The surface this binder covers is mostly greasy: small and medium hydrophobic side chains on the target's helices, joined by the first residues of its chain and a glycine-containing loop, with a few polar groups at the edges. The target is a putative modified peptide from an unclassified Duganella, possibly one domain of a longer protein. The binder is a 67-residue minibinder. Structures and outcomes here are all computed, and nothing has been tested at the bench.

Target sequence: MNLPSHSSDAVNVLLDKLANDDDFRAKLLAQPAETLAGIGINAGAGDIPDLRTLPSKEVVQANRVAMQEKLGSPVAMALFLLAGTV

Starting design: SPLVSRKEVERILREFLRENGMSEEQIERIVYTLIWIASGQGEREEFTEEEVEEAIELAKEVVELLQ

On the target, the patch includes Met1 to Leu3, the loop from Ala45 to Pro49, and a helical stretch running from Lys70 to Ala83. The binder meets it with helices 2 and 3. From helix 2, Trp36 hydrogen-bonds to the backbone of target Asp47, while Ile37 sits against target Met1, Asn2, Leu3 and Ala78. From helix 3, Glu61 hydrogen-bonds to target Ser73, and Leu58, Val62, Leu65 and Leu66 add hydrophobic contacts.

### Design 1: Leu34→Lys + Val62→His

This pair was predicted to be strongly deleterious, so the starting design remained the best design so far. Val62, on helix 3, had rested against target Val75, and Leu34, on helix 2, only grazed that same residue. With both mutations, the model no longer placed the binder with confidence. Putting polar groups near a valine is a likely cause, though the two changes can't be separated.

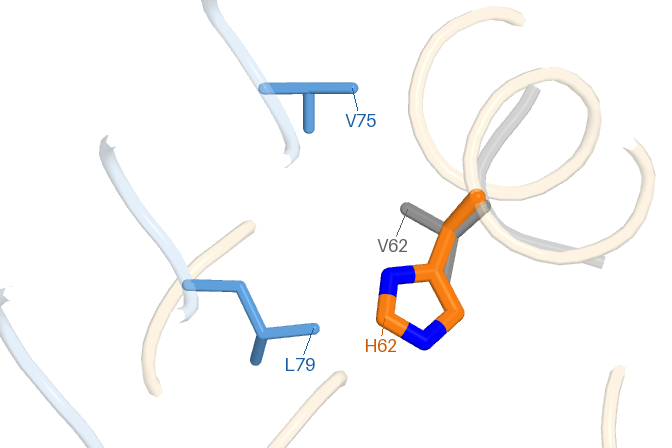
Val62→His in orange over the old valine in gray, laid onto the earlier pose, with target Val75 and Leu79 in blue. Each close-up shows one of several predicted models, with close polar atoms joined by dashes; the description keeps to bonds found in a majority of the models.

### Design 2: Ala55→Gln + Leu65→Trp

Scores fell far below the best design so far, and neither mutation was kept. Leu65, on helix 3, had packed against target Ser73 and Ala76; Ala55, earlier on that helix, lay at the fringe near target Met1. The predicted binding mode became unreliable. Both new side chains are larger, so crowding is a reasonable guess, but the pair doesn't show which one mattered.

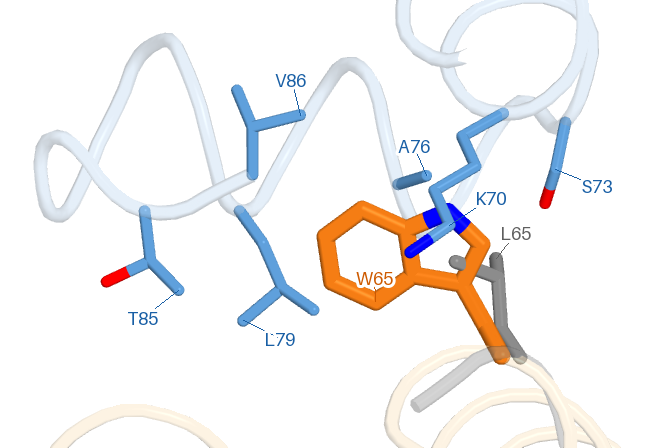
Leu65→Trp beside target Lys70, Ser73, Ala76, Leu79, Thr85 and Val86.

### Design 3: Trp36→Leu + Ile37→His

The modelled interface deteriorated severely, and the starting design stayed in front. These helix 2 neighbors had done a lot: Trp36 bonded to the backbone of target Asp47 and packed on Pro49 and Leu82, while Ile37 covered the target's first residues and Ala78. No trustworthy placement survived. Leucine can't make the side-chain hydrogen bond that tryptophan made, and histidine is more polar than isoleucine; either could have contributed.

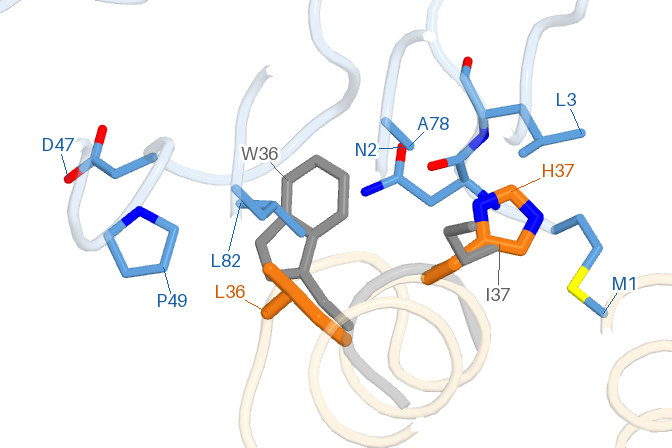
Trp36→Leu and Ile37→His, laid onto the earlier pose, near target Met1, Asn2, Leu3, Asp47, Pro49, Ala78 and Leu82.

### Design 4: Tyr32→Phe

This mutation was predicted to be neutral, and the best design so far kept its tyrosine. Tyr32, on helix 2, lay against target Leu82. Phenylalanine held that contact and also touched target Pro49. The ring stayed and only the hydroxyl went, which suggests that the hydroxyl contributes little here.

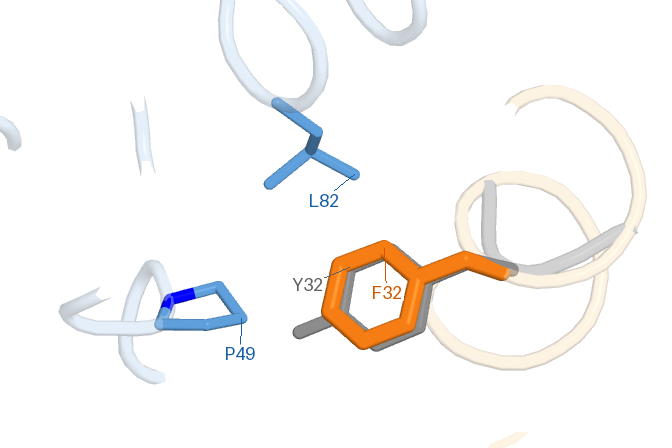
Tyr32→Phe next to target Pro49 and Leu82.

### Design 5: Glu54→Ala

A predicted loss, plain but not drastic, so Glu54 stayed. This residue opens the helix 3 side of the interface, against target Met1. Alanine still touched Met1, so the listed contacts don't explain the drop. The mutation does remove a negative charge, which may matter in a way the contacts don't capture.

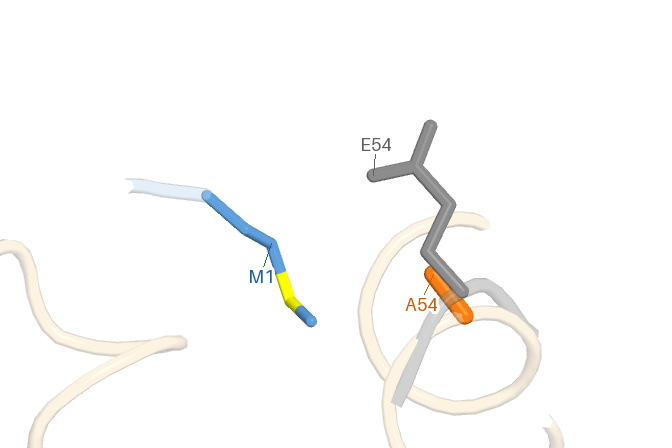
Glu54→Ala beside target Met1.

### Design 6: Leu65→Ile

The modelled interface improved clearly, and this became the best design so far. At this helix 3 position, leucine had packed on target Ser73 and Ala76; isoleucine kept Ala76 and reached Lys70 instead of Ser73. Elsewhere, the binder's Gln41 now touched target Gly46. The two side chains are equally large and about equally greasy, so the gain probably comes from shape.

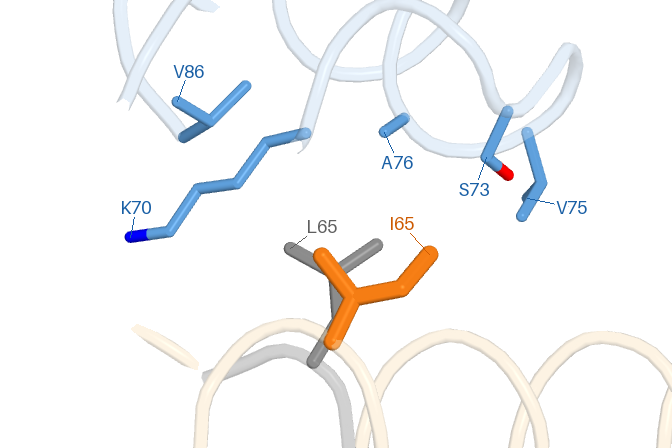
Leu65→Ile among target Lys70, Ser73, Val75, Ala76 and Val86.

### Design 7: Gln41→Phe

Computed to be highly unfavorable, this mutation was dropped. Gln41 sits in the binder's loop between helices 2 and 3, where it touched target Gly46. With phenylalanine there, the model lost confidence in how the two proteins meet. A bulky aromatic ring may simply be a poor replacement for a flexible polar side chain at this spot.

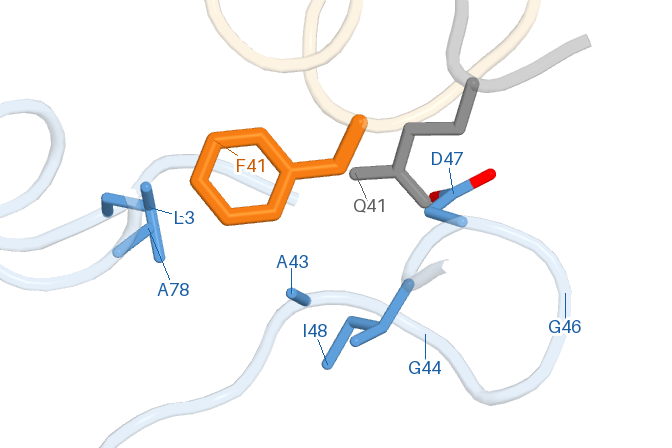
Gln41→Phe near target Leu3, Ala43, Gly44, Gly46, Asp47, Ile48 and Ala78.

### Design 8: Arg29→Phe + Ile37→Thr

The pair landed far below the best design so far, which was left unchanged. Arg29, near the start of helix 2, had contacted target Ala83 and Thr85; Ile37, further along, had covered Met1, Asn2, Leu3 and Ala78. Neither set of contacts could be modelled reliably afterward. Threonine offers less greasy surface than isoleucine, a plausible part of the loss, but the effect of the Arg29 change is unknown.

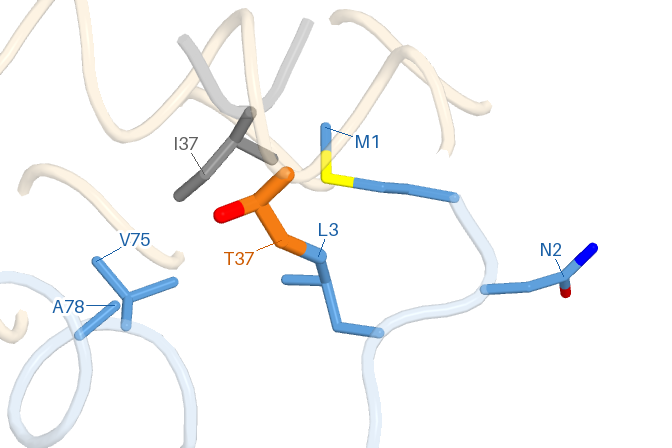
Ile37→Thr near target Met1, Asn2, Leu3, Val75 and Ala78.

### Design 9: Thr33→Leu + Glu54→Lys

Again a large predicted loss, and neither mutation was carried forward. Leu33, on helix 2, still packed on target Ala78, Leu79 and Leu82, and Lys54 still met Met1. Trp36 even gained a hydrogen bond to the backbone of target Asp47, but it lost Leu82, while Arg29 lost Thr85 and Ile30 lost Leu79. The contacts show a rearrangement rather than a clear cause. Reversing the charge at position 54 is one suspect.

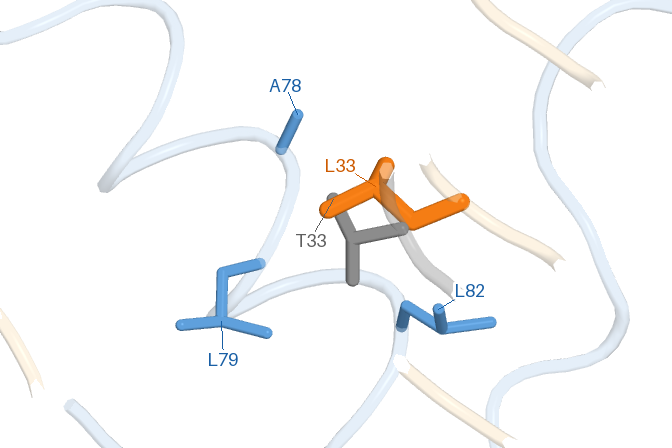
Thr33→Leu against target Ala78, Leu79 and Leu82.

### Design 10: Arg29→His + Ile30→Leu

Together these were predicted to be beneficial, by a clear margin, and the pair became the best design so far. Both lie on helix 2. His29 kept target Ala83 but gave up Thr85, and Leu30 kept Leu79. Leu66 of the binder also picked up Leu79, while Gln41 let go of Gly46. The added greasy contact at Leu79 may help, but credit can't be divided between the two mutations.

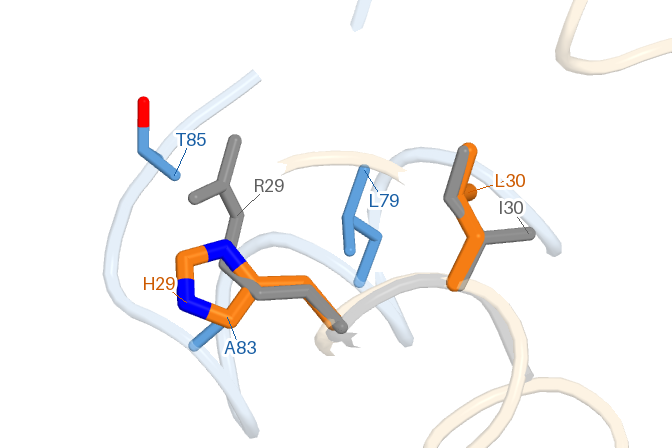
Arg29→His and Ile30→Leu beside target Leu79, Ala83 and Thr85.

### Design 11: Ile65→Leu

Restoring the original leucine scored far below the best design so far, so Ile65 stayed. Isoleucine had been touching target Lys70, Ser73 and Ala76; leucine kept only Ala76. Leu66 also lost its contacts with Leu79 and Val86, despite new ones made by Trp36 and Gly40. As before, shape is the likeliest difference between two side chains of equal size.

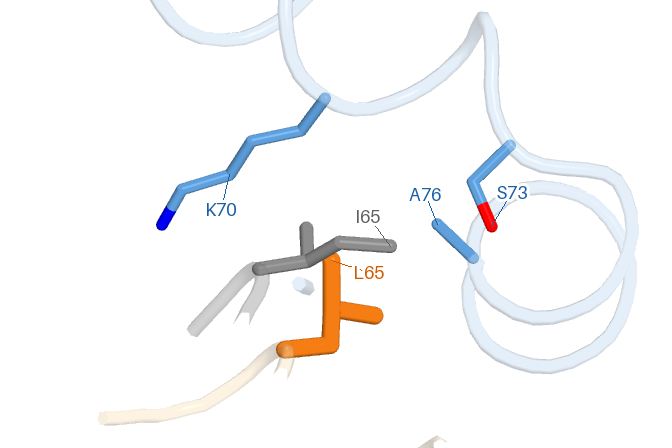
Ile65→Leu near target Lys70, Ser73 and Ala76.

### Design 12: Trp36→Thr + Glu54→Phe

This combination was computed to be very unfavorable, and the best design so far stood. Trp36 had been packing on target Asn2 and Leu82, and Glu54 on Met1. The model could not settle on a dependable arrangement. Threonine is much smaller than tryptophan and would leave surface uncovered, though the change at Glu54 may share the blame.

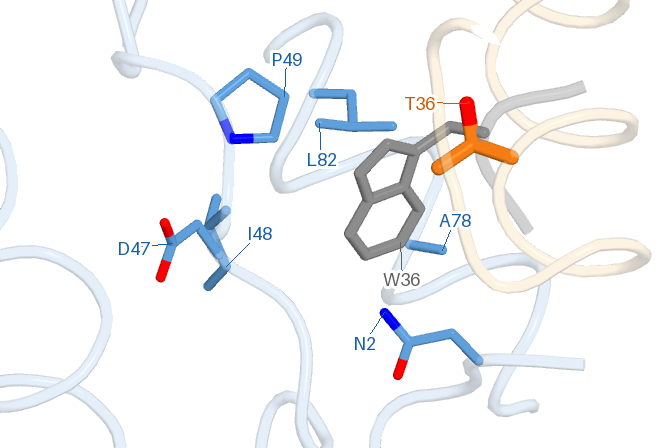
Trp36→Thr, laid onto the earlier pose, near target Asn2, Asp47, Ile48, Pro49, Ala78 and Leu82.

### Design 13: Ala55→Glu + Glu61→Arg

Another steep predicted loss; both original residues were retained. Glu61, midway along helix 3, hydrogen-bonded to target Ser73 and packed on Val75, while Ala55 stayed peripheral near Met1. That anchoring was no longer modelled with any certainty. Arginine reverses the charge at 61, a likely problem, but this pair alone can't prove it.

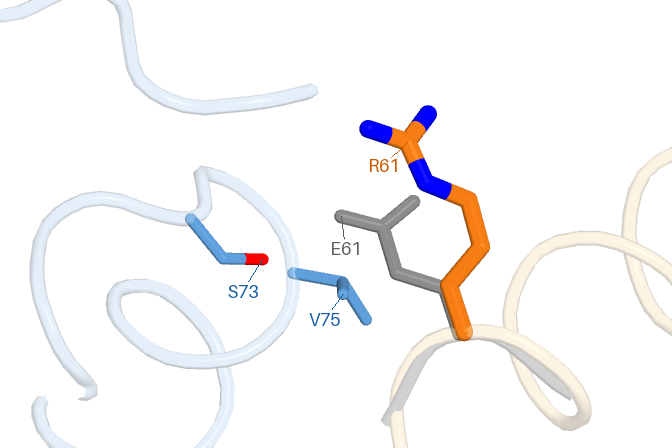
Glu61→Arg, laid onto the earlier pose, with target Ser73 and Val75.

### Design 14: Glu61→Arg

On its own, this mutation also sent the scores far down, and Glu61 was kept. The same contacts with target Ser73 and Val75 were at stake, and again the predicted complex became uncertain. So the arginine is enough to cause a large loss without any change at Ala55. Swapping a negative side chain for a longer, positive one is the simplest explanation.

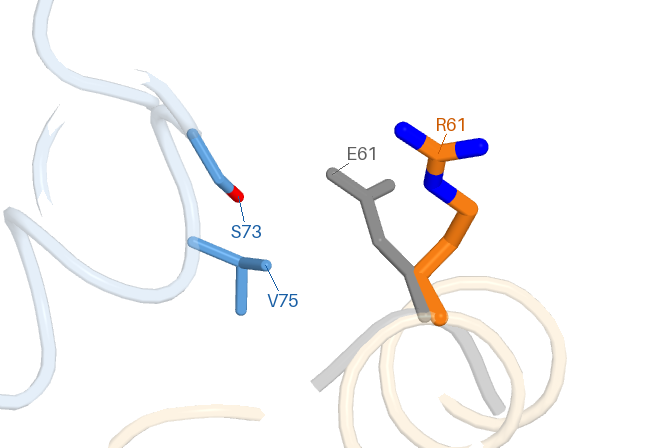
Glu61→Arg as a single mutation, laid onto the earlier pose, with target Ser73 and Val75.

### Design 15: Thr33→Val + Ile65→Leu

The modelled interface deteriorated badly, leaving the best design so far in place. Thr33 had packed on target Ala78, Leu79 and Leu82, and Ile65 on Lys70, Ser73 and Ala76. No firm pose remained. Leucine at 65 had already been very unfavorable by itself in this background, so the effect of valine at 33 stays unresolved.

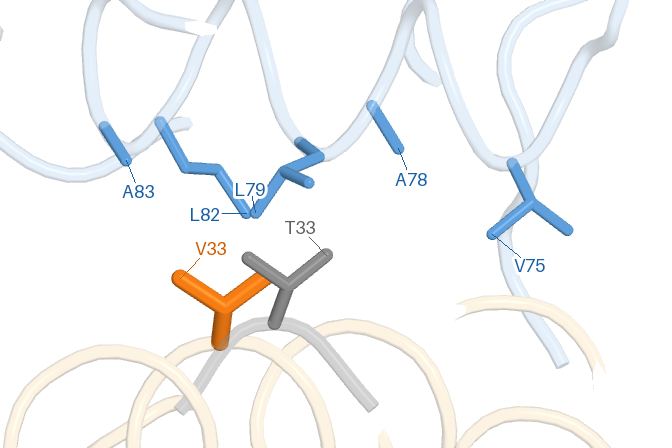
Thr33→Val near target Val75, Ala78, Leu79, Leu82 and Ala83.

### Design 16: Tyr32→Ile + Ile37→Trp

This pair was predicted to be strongly deleterious and was not adopted. Tyr32 had covered target Leu82; Ile37 had packed on Met1, Leu3 and Ala78, with a backbone-to-backbone hydrogen bond to Asn2. The model gave no reliable placement for either replacement. Tryptophan is much bulkier than isoleucine and may not fit, but the loss of the aromatic ring at 32 could also count.

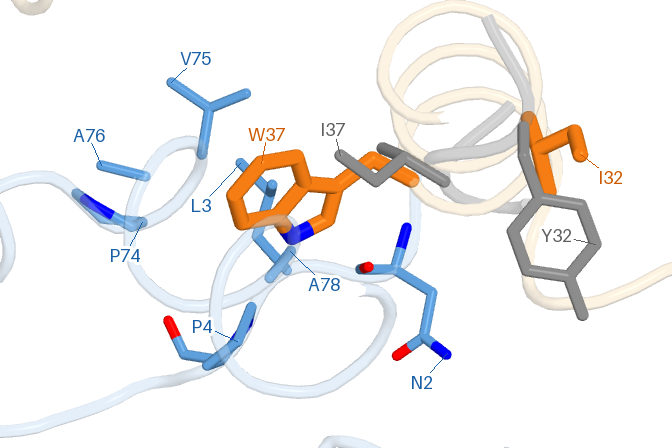
Tyr32→Ile and Ile37→Trp, laid onto the earlier pose, near target Asn2, Leu3, Pro4, Pro74, Val75, Ala76 and Ala78.

### The best design overall

The best design overall was the tenth, which carries Arg29→His, Ile30→Leu and Leu65→Ile. It scores far above the starting design, and its interface is modelled with confidence.

Final design: SPLVSRKEVERILREFLRENGMSEEQIEHLVYTLIWIASGQGEREEFTEEEVEEAIELAKEVVEILQ

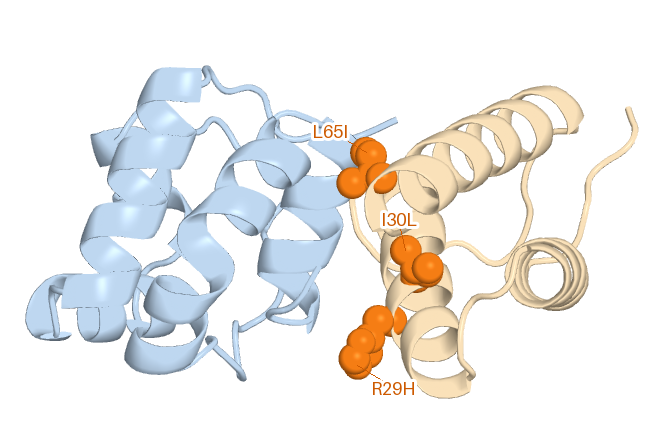
The whole final complex, target in pale blue and binder in pale orange, with the side chains that differ from the start as orange spheres.

### What this target wants from a binder

The predictions favor a greasy core with a few well-placed polar groups. Position 65 gives the clearest lesson: isoleucine suits the patch around target Lys70, Ser73 and Ala76, and leucine was worse in both backgrounds where the two were compared. Glu61 should stay negative beside Ser73, since arginine alone was very costly. Glu54 is also worth keeping: alanine alone hurt, though the contacts don't say why.

On helix 2, position 32 accepts tyrosine or phenylalanine against Leu82. Trp36 and Ile37 look like major anchors near the target's first residues, and every design that replaced either one fell sharply, but always alongside a second mutation. Val62 and Thr33 carry the same caveat. His29 with Leu30 is favored as a pair. Avoid phenylalanine at loop position 41, and be wary of polar or oversized side chains facing the hydrophobic patch.